Student: This site looks awkward. The target's surface mixes acidic residues (E28, D32, E36, E40, D72, D74) with greasy ones (I26, F31, C43, F75, I76), so a binder has to satisfy charge and bury oil side by side. The target is the HTH crp-type domain-containing protein from Commensalibacter communis, possibly just one domain of it.
Target sequence: MTKIENNGQIVKKEVFKVIVCNTKKIIEDEFDILSEYSQEVLCILLTIKKNLRKDCNEEIQISFEELCHYSDEDFISVTLLSLSDVRKSAQQLEAKGYLIRDKDGFLMLAQRDV
The binder is an 85-residue minibinder.
Starting binder: MSEKLRRAIRRFRGRVIIMESPSSIKKVEKALDEALKVAKGEGEDVAGLIRQLIKAVKNEPSLPPENKKAIVELLEKKLKEAENQ

Modelled complex:
């Protein structure tokens, strides 16, 4: 896949990339305005980040399709997400500054003081 | 479980995950109360639901210990109330 760094050719991957990082602080009133599915997607990504191994700079990539079938037996799984819901959620989260695109086109949690 | 109840539990889960400290417990309690009200209105086993939530919170590795303690104490309070009805 060709990486595109110019003004109109960024390849937008339907893949989240989660790394060990200090993420942007979540303000509760702003979180409340997100759709329910956007709230769920954001919380799944935060949970994945929290569980990464810090000592080896672990990175996890999870596609939008894989997120649709996310199951967390330690936390009640209440709905499956449709691909359309994940796409809409990713769009809203990016527009609100919770997700950013890296130069390879992955969606990542926005970082604090990076 | 109904879609309405699933949605209410999802909101509760979101509040648990984003809670920064025990000082925010009131927002978690509000979301919990909304979920329990839906469960009760639909004839669900409210005490059983609370027991499932306690297990889920105790097993959530992302929660700071002080937050986990505060949320479990809240859930245990609600469980006692549900069992006395």
């Amino acid at each position: 896949m060709t990486k595109i760094e110019n003004n109109g050719q960024i390849v937008k991957k339907e893949v989240f990339k989660v790394i060990v990082c200090n993420t942007k602080k979540i303000i509760e009133d702003e979180f409340d305005i997100l759709s329910e599915y956007s709230q769920e997607v954001l919380c799944i990504l935060l949970t994945i980040k929290k569980n990464l191994r810090k000592d080896c700079n672990e990175e996890i990539q999870i596609s939008f399709e894989e997120l649709c079938h996310y199951s967390d037996e330690d936390f009640i799984s209440v709905t499956l997400l449709s691909l359309s819901d994940v796409r809409k959620s990713a769009q809203q989260l990016e527009a609100k500054g919770y997700l950013i695109r890296d130069k390879d086109g992955f969606l990542m949690l926005a970082q604090r003081d990076v | 479980m109904s879609e309405k109840l699933r949605r209410a539990i999802r909101r509760f889960r979101g509040r648990v995950i984003i809670m920064e400290s025990p000082s925010s417990i009131k927002k978690v309690e509000k979301a919990l109360d909304e979920a329990l009200k839906v469960a009760k209105g639909e004839g669900e086993d409210v005490a059983g639901l609370i027991r499932q939530l306690i297990k889920a919170v105790k097993n959530e590795p992302s929660l700071p210990p002080e937050n986990k303690k505060a949320i479990v104490e809240l859930l245990e309070k609600k469980l006692k109330e549900a069992e006395n009805q």

Tutor: Its first helix does most of the work, with arginines near the acids and I17 and I18 near C43 and F31. Keep in mind that the structures and binding effects here are all computed, and only experiments could confirm them. The starting design is our first current lead.

Student: Take G14T with I18D, both in helix 1. What happens?

Tutor: A large predicted loss, so the lead stays. In the lead, I18 sits against target F31, while G14 makes only slight contact with F31 and C43. The variant has no reliably modelled pose, so its new contacts can't be read. An acid replacing an oily residue near F31 is a plausible problem, but the pair doesn't isolate it.

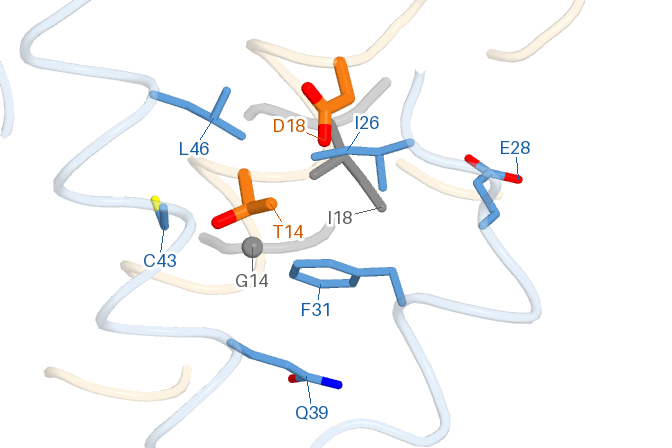
Close-up of I18D and G14T, with old side chains in gray, new ones in orange and target residues I26, E28, F31, Q39, C43 and L46 in blue. Here and below, any dashes link polar atoms that lie close in one sampled model; only those that persist from model to model count as bonds in the text.

Student: And R13L with I17W, also in helix 1?

Tutor: Predicted binding is weaker, and the lead is unchanged. R13 had rested on target F75 and I17 on C43. Again the model gives no dependable placement. Tryptophan is much bulkier than isoleucine and may not fit, though either change could be responsible.

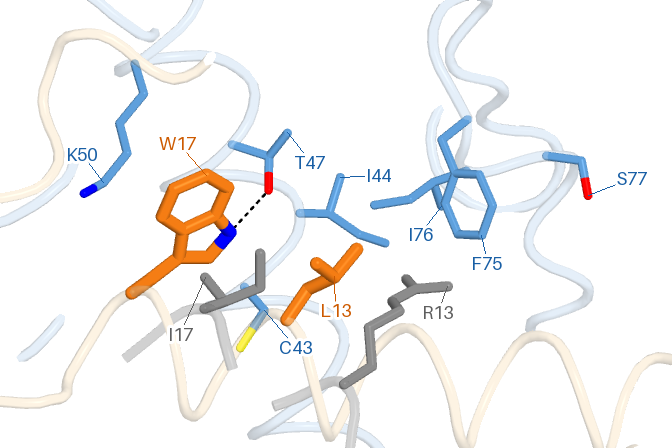
Close-up of R13L and I17W, with target residues C43, I44, T47, K50, F75, I76 and S77.

Student: Next, G14R in helix 1 with K27P in helix 2.

Tutor: This variant far outperforms the lead in silico and replaces it. G14 offered almost nothing; R14 lies along F31, Q39 and C43, hydrogen-bonds to Q39 and forms salt bridges with E36 and E40. P27 still touches E28 but gives up K27's salt bridges to E28 and D29. R7 and R10 also lose their salt bridges with E36. A long positive side chain suits this acidic patch, so R14 probably helps, but the two changes came together.

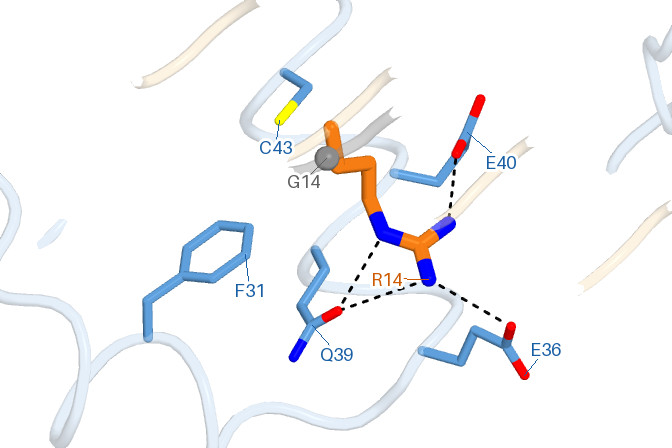
Close-up of G14R, with target residues F31, E36, Q39, E40 and C43.

Student: Now R11V with R14L, both in helix 1?

Tutor: It is predicted to bind worse, so R11 and R14 stay. V11 has no lasting contact where R11 had a salt bridge with E36. L14 keeps the packing on F31, Q39 and C43 but loses the hydrogen bond and both salt bridges. Removing two positive charges beside acids likely costs binding; how much each matters is unresolved.

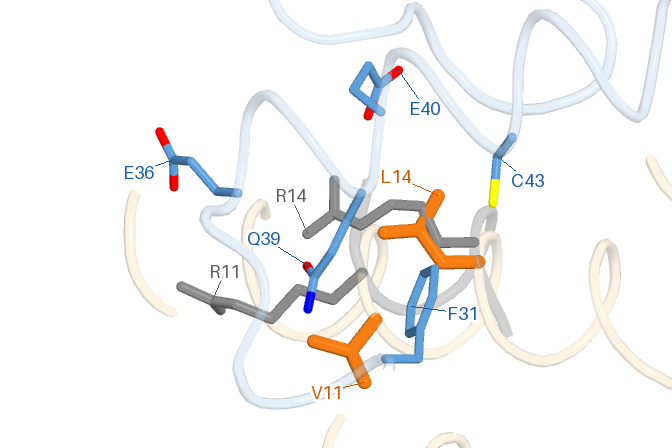
Close-up of R14L and R11V, with target residues F31, E36, Q39, E40 and C43.

Student: What about a single change, I17Q?

Tutor: Here there is a predicted loss, and I17 is kept. The listed contacts don't explain it: both residues pack on C43, and the backbone hydrogen bond to K50 survives. One inference is that glutamine's polar side chain pays a price for being buried there.

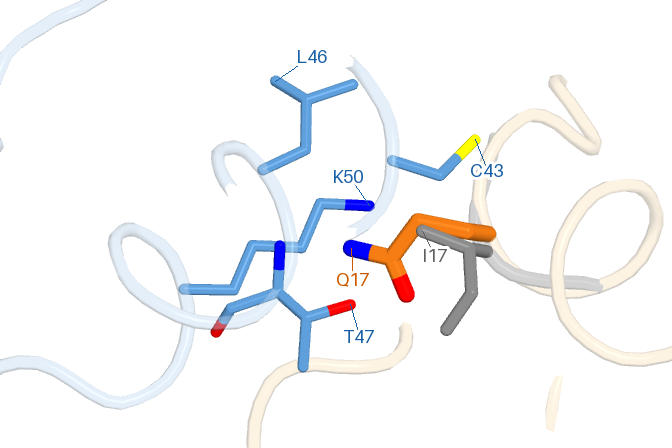
Close-up of I17Q, with target residues C43, L46, T47 and K50.

Student: Could I18K do better, with acids so close?

Tutor: No, it is predicted to diminish binding greatly, and the lead stands. I18 packs on I26 and F31. K18 does gain a salt bridge with E28 and keeps F31, but loses I26. Elsewhere, R13 loses its packing on D72 and A56 its packing on D74. The new salt bridge apparently doesn't repay the cost of putting a charge in a greasy spot.

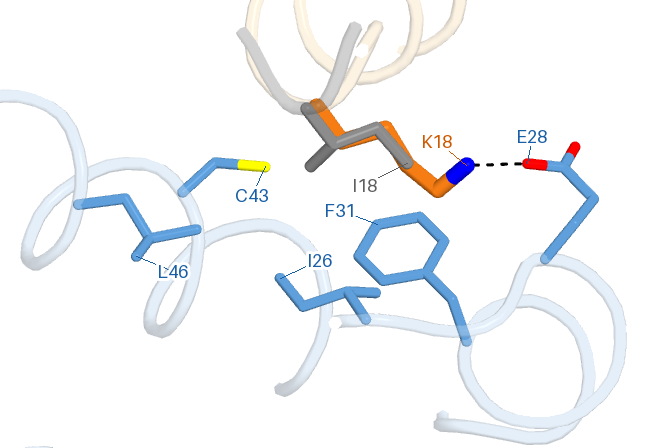
Close-up of I18K, with target residues I26, E28, F31, C43 and L46.

Student: Then R14I in helix 1, combined with E60R in a loop?

Tutor: Predicted binding is far weaker, and neither change is carried forward. I14 keeps F31 and C43 but drops Q39 and the salt bridges with E36 and E40. At the other site, E60 had sat near D72, like charge against like; R60 instead forms salt bridges with D72 and D74, hydrogen-bonds to T47 and packs on D74 and F75. The lost charge at 14 is the likelier culprit, though this variant alone can't prove it.

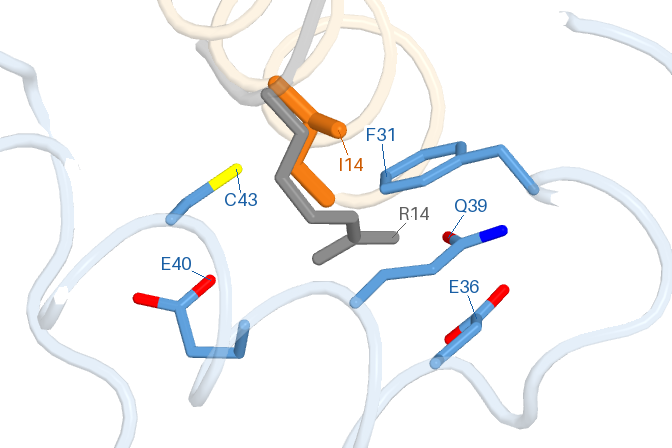
Close-up of R14I, with target residues F31, E36, Q39, E40 and C43.

Student: R13E puts an acid in helix 1, facing an acidic target. How does it fare?

Tutor: It is predicted to bind better, and becomes the current lead. R13 packed on D72 and F75 and had a salt bridge with D72. E13 gives that up, keeps F75 and hydrogen-bonds through its side chain to the backbone of I76. Nearby contacts shift both ways: R7 gains a salt bridge with E36, for instance, while R11 loses one. The new hydrogen bond may compensate, but the contacts don't fully explain the gain.

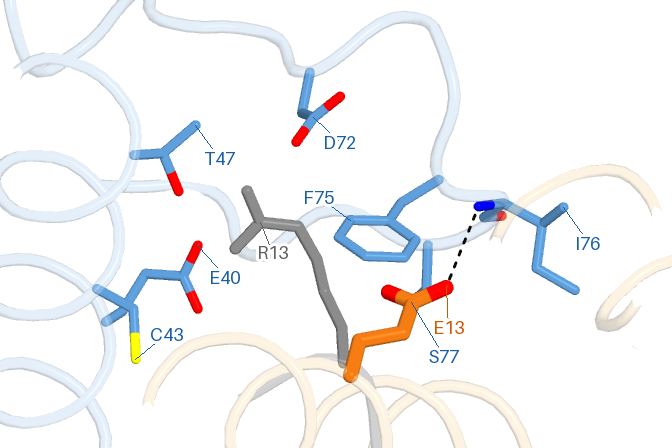
Close-up of R13E, with target residues E40, C43, T47, D72, F75, I76 and S77.

Student: Back to position 17, with I17D?

Tutor: A severe predicted loss; I17 remains. In the lead it packs on C43 and F75. D17 has neither contact, touching K50 instead. The whole pose also changes, so a residue-by-residue comparison is shaky, but a charged side chain is a poor match for that greasy pocket.

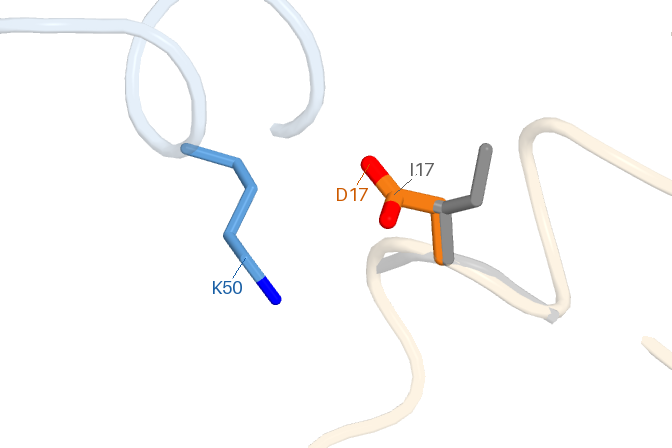
Close-up of I17D, with the old binder laid onto the new pose and target residue K50.

Student: And E60R in the loop, this time by itself?

Tutor: On its own it is predicted to boost binding, and it joins the lead. E60 packed on F75 but sat close to D72 and D74, where like charges repel. R60 keeps F75, packs on D74, forms a salt bridge with D72 and hydrogen-bonds to T47. Swapping repulsion for attraction is a sensible reason. It also makes R14I the stronger suspect in the earlier pair, although the lead has changed since.

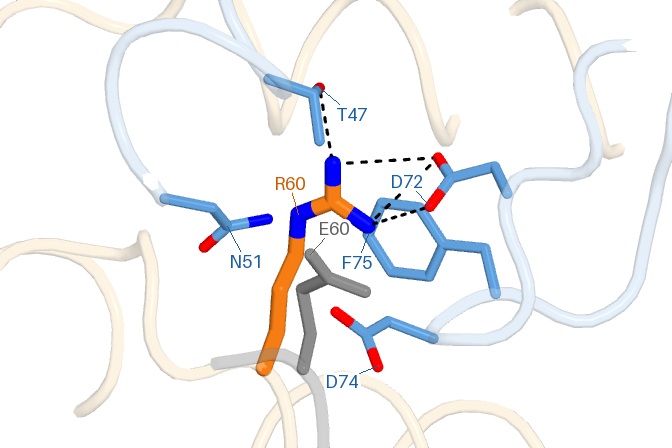
Close-up of E60R, with target residues T47, N51, D72, D74 and F75.

Student: What do E20D, in a loop, and L49Y, in helix 3, do together?

Tutor: Essentially nothing: predicted binding holds level, and the lead is kept. E20 packs on K25 and has a salt bridge with R112; the shorter D20 only grazes K25. Position 49 brushes I76 either way. That salt bridge seems to contribute little, unless Y49 hides a cost.

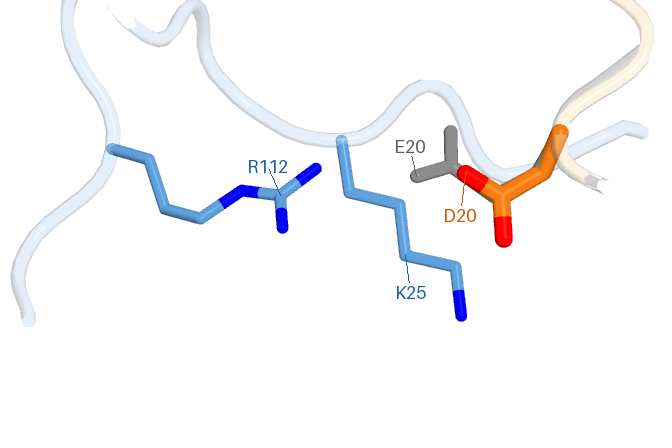
Close-up of E20D, with target residues K25 and R112.

Student: Does R6E in helix 1 matter?

Tutor: Not noticeably; the prediction is about even, so R6 stays. R6 has only slight contact with S77, whereas E6 packs on it. R10 gains a backbone hydrogen bond to S77, but R7 loses its salt bridge with E36. These small shifts may cancel out.

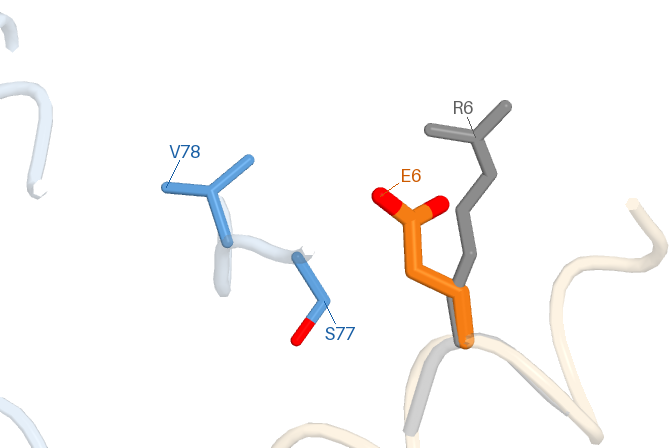
Close-up of R6E, with target residues S77 and V78.

Student: R10S, also in helix 1?

Tutor: This one underperforms the lead in silico, and R10 is retained. R10 packs on E40 and S77 and forms salt bridges with E40 and D72. S10 keeps just a hydrogen bond to E40, and R14 loses its salt bridge with E36. Serine is too short and uncharged to replace arginine between two acids, which probably accounts for the loss.

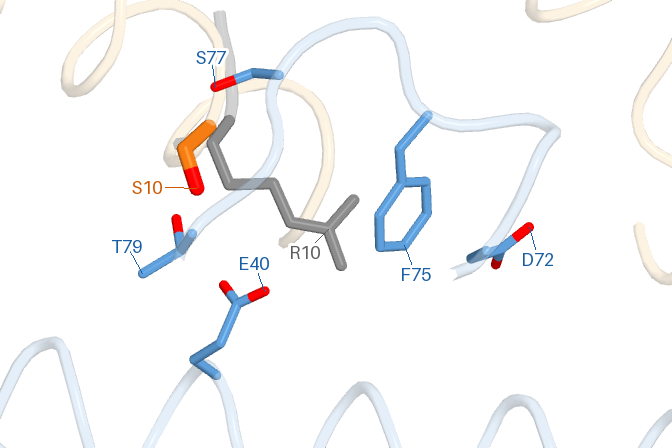
Close-up of R10S, with target residues E40, D72, F75, S77 and T79.

Student: How about E13M in helix 1 with P27H in helix 2?

Tutor: No clear predicted change, so the lead holds. M13 loses E13's packing on F75 and its hydrogen bond to I76, making only slight contact with D74 and S77. H27 still packs on E28, as P27 did. I9, V16 and I17 each lose a contact too, while R60 gains a salt bridge with E73. The contacts would suggest a loss, so they don't explain this result.

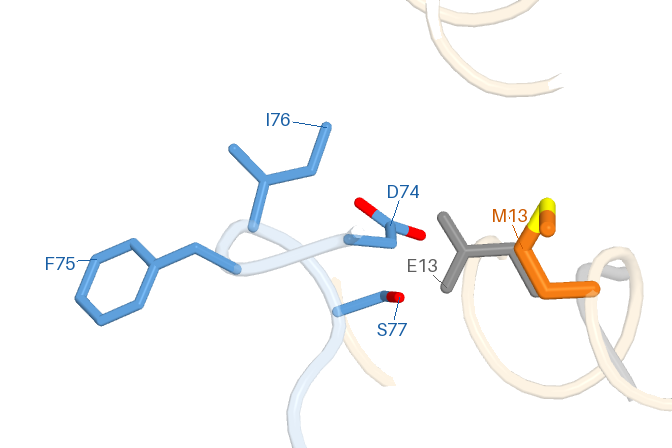
Close-up of E13M, with target residues D74, F75, I76 and S77.

Student: Then E20D again, now with R60H, both in loops?

Tutor: Predicted binding is about the same, and the lead stays put. D20 again loses the R112 salt bridge. H60 still packs on D74 and F75 but lacks R60's salt bridge with D72 and hydrogen bond to T47. Packing by the histidine ring may be enough here, perhaps helped by a new hydrogen bond from S62 to N51.

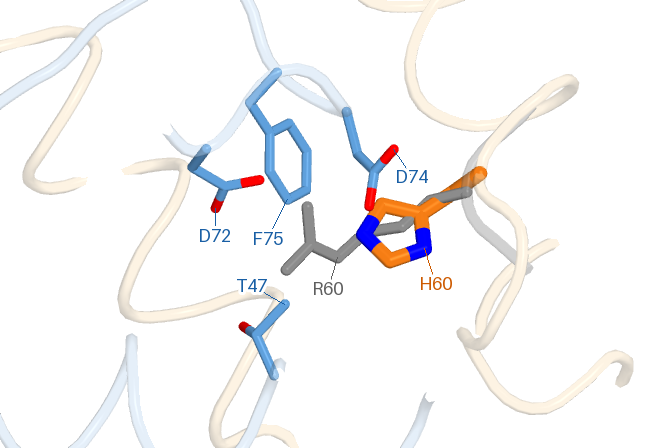
Close-up of R60H, with target residues T47, D72, D74 and F75.

Student: And two conservative swaps in helix 1, E13D with I18L?

Tutor: Even so, predicted binding is weaker, and both are dropped. D13 still packs on F75 but loses the hydrogen bond to I76, perhaps because its side chain is shorter. L18 keeps I26 and F31 and adds C43. R10 loses its salt bridge with D72, and V16 and I17 lose F75. The blame can't be divided between the two.

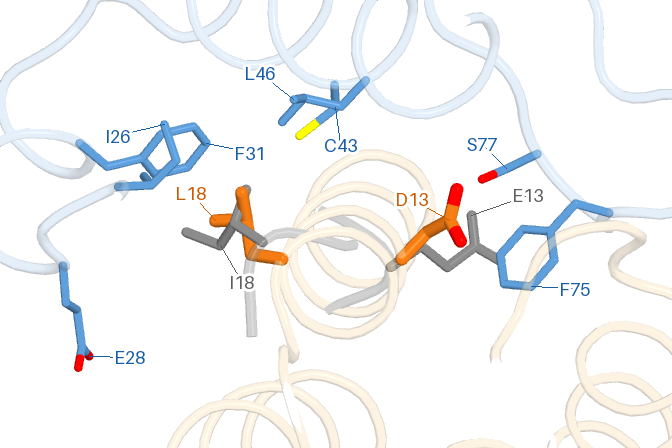
Close-up of I18L and E13D, with target residues I26, E28, F31, C43, L46, F75 and S77.

Student: So which design comes out on top?

Tutor: The E60R variant, which carries G14R, K27P, R13E and E60R, and is predicted to bind far better than the starting design.
Best design: MSEKLRRAIRRFERRVIIMESPSSIKPVEKALDEALKVAKGEGEDVAGLIRQLIKAVKNRPSLPPENKKAIVELLEKKLKEAENQ

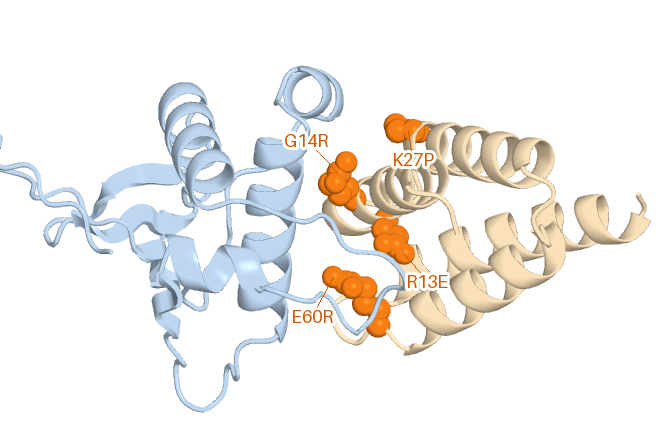
The whole final complex, with the target in pale blue, the binder in pale orange and the side chains that differ from the start as orange spheres.

Student: What does this target want from a binder, then?

Tutor: The predictions favor a helix with a greasy stripe flanked by positive charge. Keep isoleucine at 17, against C43 and F75: glutamine and aspartate both lose there, as does tryptophan in a pair. Keep isoleucine at 18, against I26 and F31: lysine loses badly, and aspartate and leucine fare poorly in pairs. Place arginine at 10 and 14 to meet E36, E40 and D72; the case for 14 rests on paired changes. At 60, avoid an acid beside D72 and D74; arginine is favored, and histidine looks tolerable. Position 13 warns against judging by charge alone, since glutamate beats arginine there, and methionine holds level in a pair. Positions 6 and 20 appear forgiving. Above all, avoid putting charge into the greasy stripe, even when a salt bridge beckons.